The target is an acetyltransferase from Bacillales.

Target sequence: MKSTAKRVIKFFLSRYLSIKTKSIIKERCDVNFNTVLEGRNVIHNNVSFSNSKLGYGTYIGKDSKLTNSLIGRYCSIAENVKLITGGHPTNTFVSTHPAFFSTLKQSGFSYVTDTKFNEFKYSDINDMYAVTIGNDVWIGADVKIIGGVNIGDGAIIATGAVVANDLEPYNIYGGVPARRIGTRFTEEEKAFLLSFKWWERETEWISENAFLFSDIKKFMALHSLEYGDGHT

Starting minibinder sequence: MAKKKFTVYARKSGTDAELEKVGEVTLEVTDSGKIVFEELPLVADILNENGYTLASGYLKPLDENGISKQFKYDVKLEEIEE

Modelled complex:
Amino acid sequence: MKSTAKRVIKFFLSRYLSIKTKSIIKERCDVNFNTVLEGRNVIHNNVSFSNSKLGYGTYIGKDSKLTNSLIGRYCSIAENVKLITGGHPTNTFVSTHPAFFSTLKQSGFSYVTDTKFNEFKYSDINDMYAVTIGNDVWIGADVKIIGGVNIGDGAIIATGAVVANDLEPYNIYGGVPARRIGTRFTEEEKAFLLSFKWWERETEWISENAFLFSDIKKFMALHSLEYGDGHT
Amino acid sequence: MAKKKFTVYARKSGTDAELEKVGEVTLEVTDSGKIVFEELPLVADILNENGYTLASGYLKPLDENGISKQFKYDVKLEEIEE
Repeated sequence: MKSTAKRVIKFFLSRYLSIKTKSIIKERCDVNFNTVLEGRNVIHNNVSFSNSKLGYGTYIGKDSKLTNSLIGRYCSIAENVKLITGGHPTNTFVSTHPAFFSTLKQSGFSYVTDTKFNEFKYSDINDMYAVTIGNDVWIGADVKIIGGVNIGDGAIIATGAVVANDLEPYNIYGGVPARRIGTRFTEEEKAFLLSFKWWERETEWISENAFLFSDIKKFMALHSLEYGDGHT
Repeated sequence: MAKKKFTVYARKSGTDAELEKVGEVTLEVTDSGKIVFEELPLVADILNENGYTLASGYLKPLDENGISKQFKYDVKLEEIEE
């Protein structure tokens, strides 16, 4: 009975968010009243996205578990991408067992009366999100992301990678643990894109300029006059 | 909520360099003393304008010394009383 009531509430919330933001939330998704969608989002089947914010145009592939995430605009997030939270000390502590550092009693008991280790890492100064993902990020299928990391604008994460550290903007990462395997652009091009922030422009502007998005050099040549002529 | 003025300090990560004053910013602060989350990009803007470009636009949690350790930079905010 209570489980049925929860499903009804989640159904109406999903419909409300979808209509309000011109988005699509497919079946069996876990969203709550703290979920924010900027618009034109697609959240595929069986996605967890409670306590999270999704930037304009971003989509999330099926079976992804991304509760407590801040995700920017125009990201492409494939299926089965999972945020992994809850850590154990890897040095300084004699044991990794939570009985020696946590009061949560994960195994039914604890030897401590106060918390000795911060099990949950956040990616922002207000401890609101476990991961911060920038804009124009591509995350391949089956990627796992350890809590507390920042993923920079324009990063690409190859299928099956495990992200255990912050990722630099506009680089390409792969493997377990994820390491830099390439880059999208020159340093000059990265600096331009990070400053220009095309994803913050009005959608009409983006639509009108979409024909330049296939060639970074033409994009920069046309729009560097806007920045480089000294008018501000 | 109240507007508070902060001095922004920064240095390159992994160095013993002293934190350098980068600028000042006025931010909205909640009654609990936290900077309003939507205001945090204003701090990133000042840092970017002064050569301390942040990828995420948000500050990571403070360490025990009140320092936010970013990808390439350490950042500290100090409230200006008055």

All structures and binding changes described here are computed predictions, not experimental observations.

What happens when the starting binder takes the loop substitution K60Y?

Prediction: The modelled interface deteriorates. Binder K60 forms a salt bridge with target D166 and a hydrogen bond to the backbone of target G148. Tyrosine gives up both and rests against target N150. New hydrogen bonds appear elsewhere, but apparently do not make up for the lost charge pair.

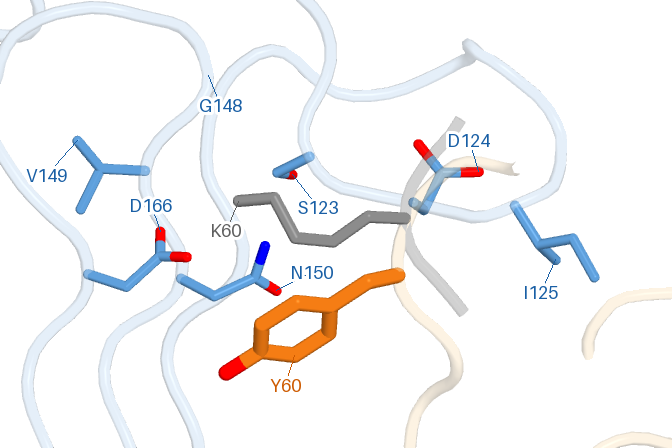
K60Y near target G148, N150 and D166, with the old side chain gray, the new one orange and target residues blue. Here and below, any dashes link polar atoms that lie close in one sampled model; the text follows the consensus of the predictions, so the two can differ.

How does the starting design respond to Y58L, in the same loop?

Prediction: Computed affinity falls sharply. The tyrosine packs against target L70 and T132, whereas leucine only grazes them. A flat ring seems to fit this patch better than a branched aliphatic group.

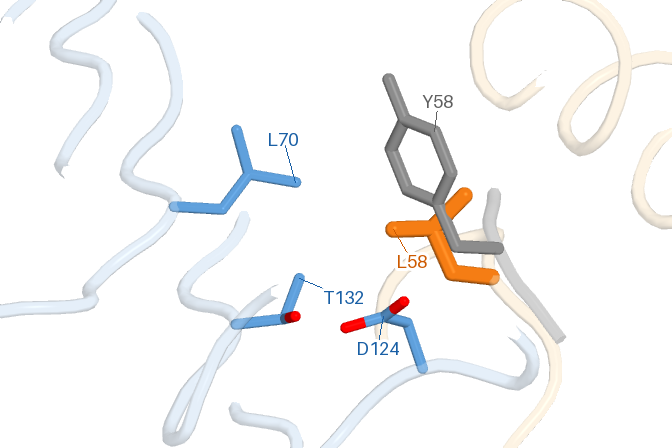
Y58L beside target L70, D124 and T132.

What does E28D do in the binder's second strand?

Prediction: Modelled binding is essentially unchanged. Neither acid makes a lasting contact with the target, so shortening the side chain probably matters little. The starting design remains the current lead.

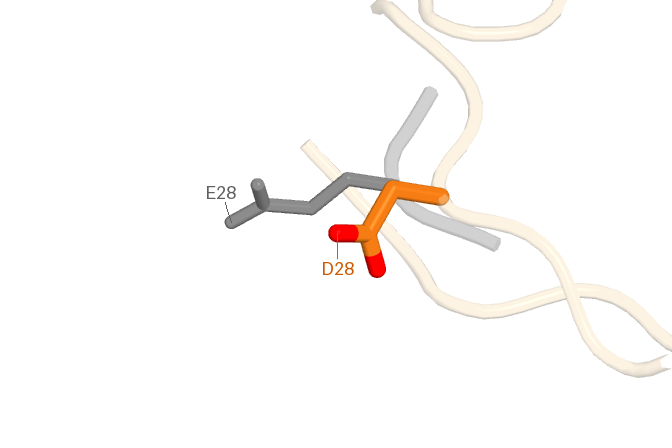
E28D, with no target residue near enough to draw.

How does N48D, in the binder's first helix, affect the complex?

Prediction: Expected affinity holds about level, and the substitution is not kept. Asparagine has no steady partner here, while aspartate forms a salt bridge with target K197. However, binder D45 loses its own bridge to that lysine, suggesting an exchange of partners with little net gain.

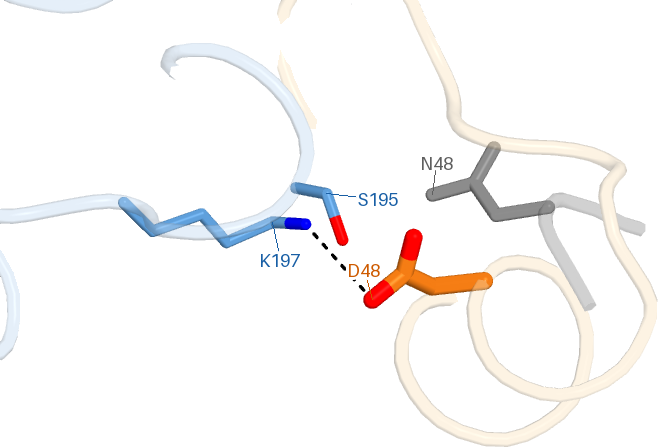
N48D near target S195 and K197.

What follows from combining the loop substitutions K60A and F71I?

Prediction: The pair is predicted to destabilize the complex greatly. Alanine cannot reproduce the lysine's salt bridge with target D166, and isoleucine lacks the ring that lay against target D166 and E168. No reliable bound arrangement emerges, so the new contacts and each substitution's share of the loss are unknown.

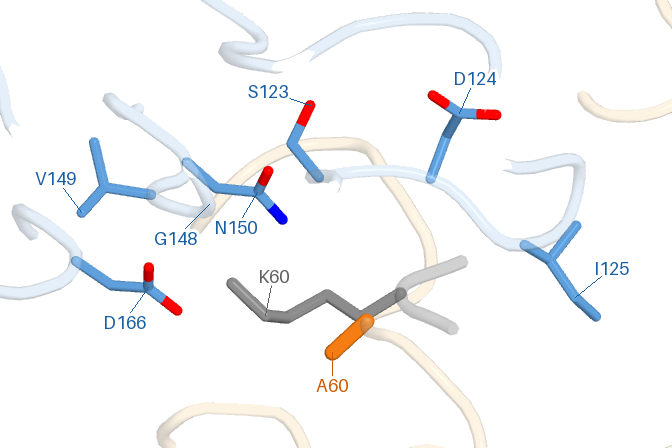
K60A superimposed on the earlier pose, near target G148, N150 and D166.

What is the effect of F37Y in the first helix?

Prediction: The modelled interface is about as good as before. Tyrosine keeps the packing against target L70, D124, M128 and Y129, reaches target N126 and hydrogen-bonds to target D124. That bond may only repay the cost of taking the hydroxyl out of water. The current lead stays the same.

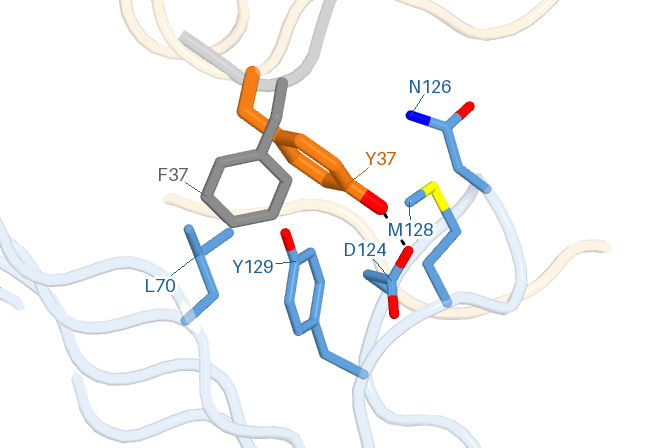
F37Y among target L70, D124, N126, M128 and Y129, with the old binder overlaid on the new pose.

How does a design with the loop substitutions L59Q and F71L fare?

Prediction: Computed binding is greatly reduced. Binder L59 packs against target I125, and their backbones share a hydrogen bond. Polar glutamine may suit that hydrophobic partner poorly, while F71L removes the ring beside target D166 and E168. This remains inference, since the variant cannot be placed with confidence.

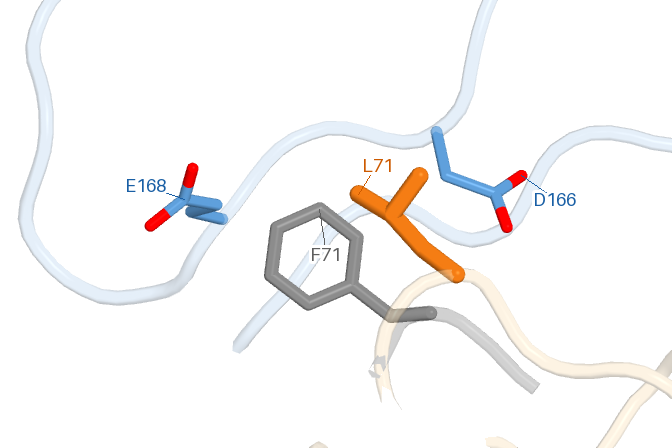
F71L superimposed on the earlier pose, beside target D166 and E168.

What if the same positions take L59H and F71H?

Prediction: Expected affinity falls steeply. Again the binding geometry is uncertain. Histidine is more polar than either original residue and may be a poor replacement against target I125, or against target D166 and E168, but the two effects cannot be separated.

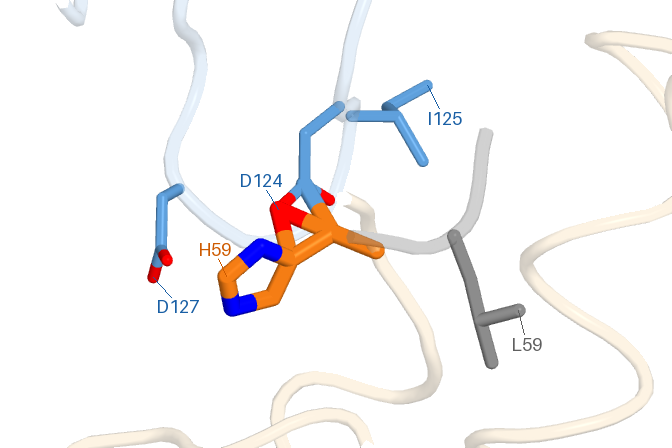
L59H near target D124, I125 and D127.

What comes of pairing F37E with E39D in the first helix?

Prediction: The modelled interface improves. Binder E37 gives up the phenylalanine's contacts with target L70 and D124, but still lies against target M128 and Y129 and adds a hydrogen bond to the latter. Binder position 39 has no steady contact before or after. Elsewhere, binder K34 and A55 gain hydrogen bonds to the backbones of target N126 and D153, respectively. The new polar contacts may explain the gain, though neither substitution is tested alone. Both are carried forward in the current lead.

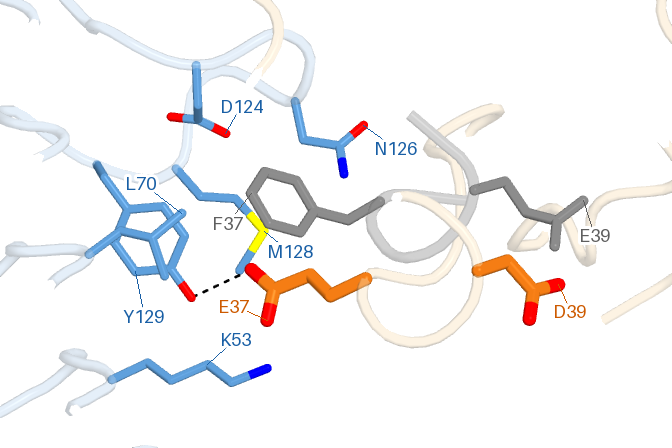
F37E and E39D, shown with target K53, L70, M128 and Y129.

What does N48D do in this new background?

Prediction: Computed affinity falls. In the current lead, binder N48 hydrogen-bonds to both the backbone and side chain of target S195. Aspartate trades these bonds for a salt bridge with target K197. A previously neutral substitution now carries a cost, plausibly because the asparagine has contacts to lose.

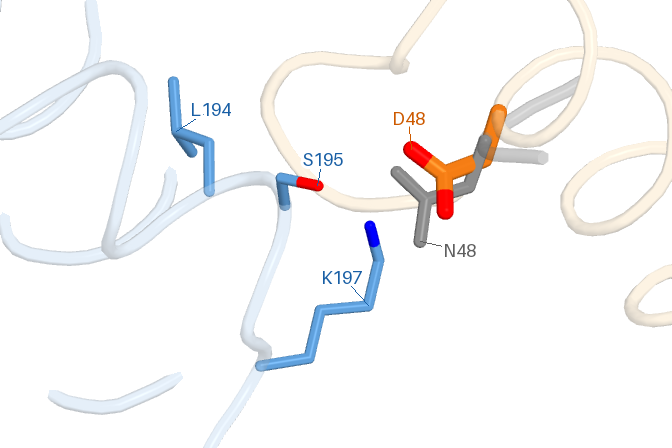
N48D beside target L194, S195 and K197.

How does the current lead respond to the loop substitution Y58H?

Prediction: Histidine is predicted to stabilize the complex, and this design becomes the current lead. It packs against target L70 and T132 just as tyrosine does. Together with the leucine result, this suggests a preference for a flat ring, although the contacts do not explain histidine's advantage.

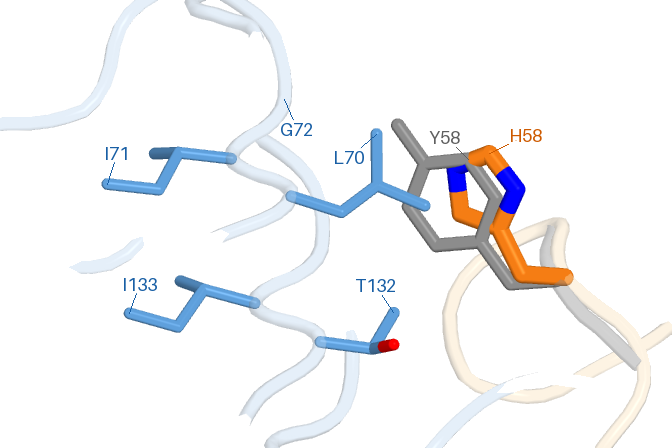
Y58H beside target L70 and T132.

What happens with S56K, nearby in the loop?

Prediction: The modelled interface deteriorates markedly. Serine sits lightly against several target residues, including T132, N135, N150 and D153, whereas lysine finds no stable partner. Binder E37 also loses contact with target M128, and binder N48 its bond to the backbone of target S195. The site may lack room for a long side chain.

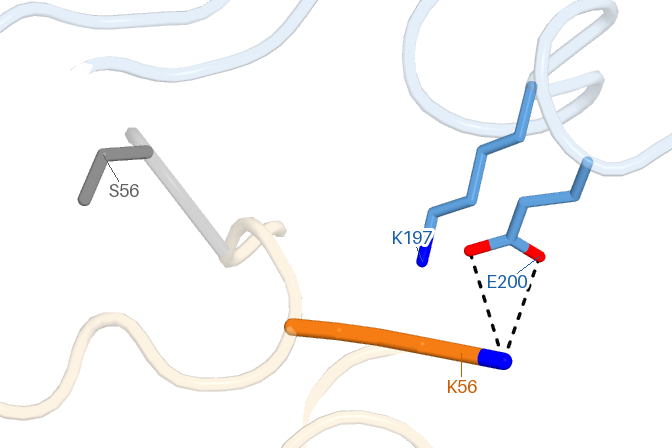
S56K with target K197 and E200, the old binder overlaid on the new pose.

What does adding a hydroxyl through F71Y do?

Prediction: Computed binding is effectively unchanged, so the current lead keeps phenylalanine. Either ring at this loop position rests on target E168. Tyrosine also reaches target P169, with no evident benefit.

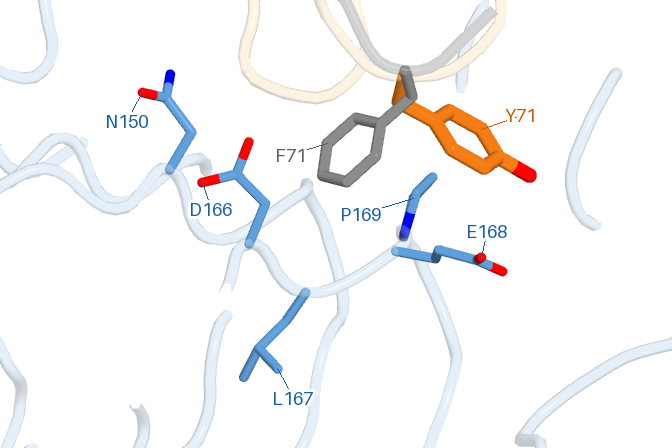
F71Y near target D166, E168 and P169.

How do the loop substitutions T53L and P61A act together?

Prediction: Expected affinity falls a long way. Binder position 53 switches from target L194 to A191. Binder P61 lies across target Y122, S123 and D124, while alanine packs only against the last, though it gains a backbone hydrogen bond with target S123. Binder E37 also loses its packing. Reduced contact and the loss of proline's rigidity could both contribute, but neither substitution is isolated.

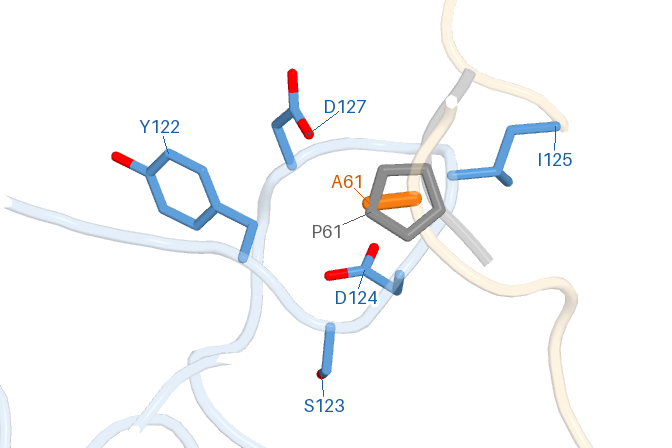
P61A beside target Y122, S123 and D124.

What results from placing L54R and S56Y in the loop?

Prediction: This design is predicted to destabilize the complex severely. Binder L54 only brushes target D153, while arginine forms salt bridges with target E168 and E187. Tyrosine leaves the serine's site for target P169, and the binder shifts position. The new salt bridges apparently cannot offset the disturbed fit.

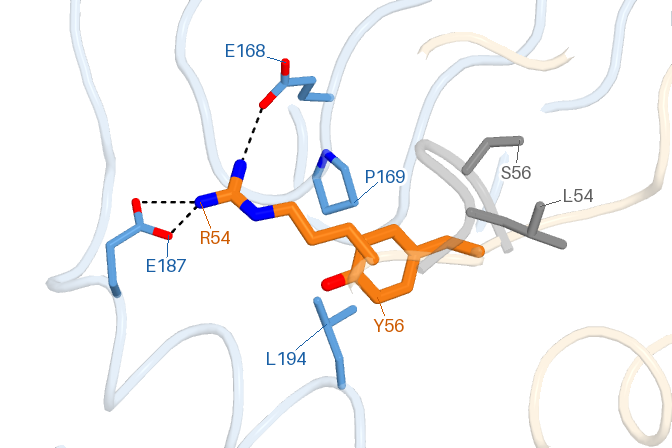
L54R and S56Y near target E168, P169 and E187, with the old binder overlaid on the new pose.

What if S56Y is paired with F71R instead?

Prediction: Modelled binding is strongly reduced. Arginine replaces ring packing on target E168 with a salt bridge, while tyrosine makes only glancing contacts around target N150 and D166. The binder moves, losing contacts with target L194 and S195. Crowding at binder position 56 would fit all three designs that enlarge it, although F71R may also contribute.

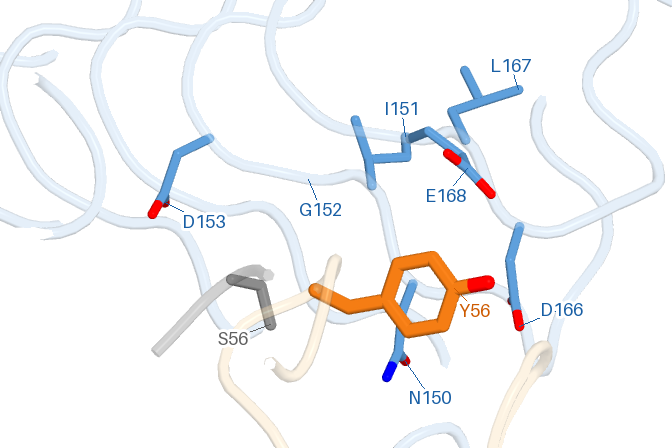
S56Y near target N150, G152, D153 and D166.

How does the loop substitution A55H affect the current lead?

Prediction: Computed affinity falls. Both residues make a backbone hydrogen bond with target D153 and pack against target P169, so the contacts leave this loss unexplained.

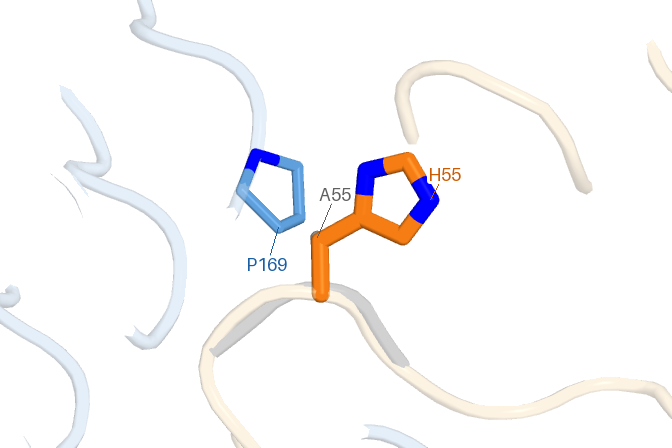
A55H beside target P169.

The best design overall carries F37E, E39D and Y58H. Its predicted binding is much improved over the start, and its interface is modelled with confidence.

Final sequence: MAKKKFTVYARKSGTDAELEKVGEVTLEVTDSGKIVEEDLPLVADILNENGYTLASGHLKPLDENGISKQFKYDVKLEEIEE

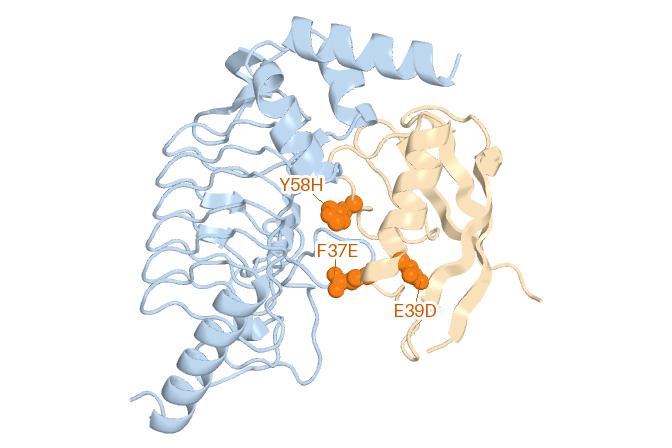
The final complex, with the target pale blue, the binder pale orange and the side chains of F37E, E39D and Y58H as orange spheres.

For this target, the predictions favor a closely fitting binder loop from position 55 to 62. It works best with small residues at 55 and 56, near target D153, and a flat ring at 58, preferably histidine, against target L70 and T132. Hydrophobic binder residues L40, L59 and L62 gather around target I125, binder K60 pairs with target D166, and binder P61 covers target Y122 to D124.

Outside that loop, the predictions favor binder E37, tested only alongside D39, hydrogen-bonding to target Y129 and, in the final model, pairing with target K53. They also favor a neutral amide at binder position 48 facing target S195, and accept phenylalanine or tyrosine at binder position 71 against target E168. The changes to avoid in the binder are added bulk at 55 or 56, leucine at 58, loss of the positive charge at 60, and new salt bridges that come at the expense of existing packing or hydrogen bonds.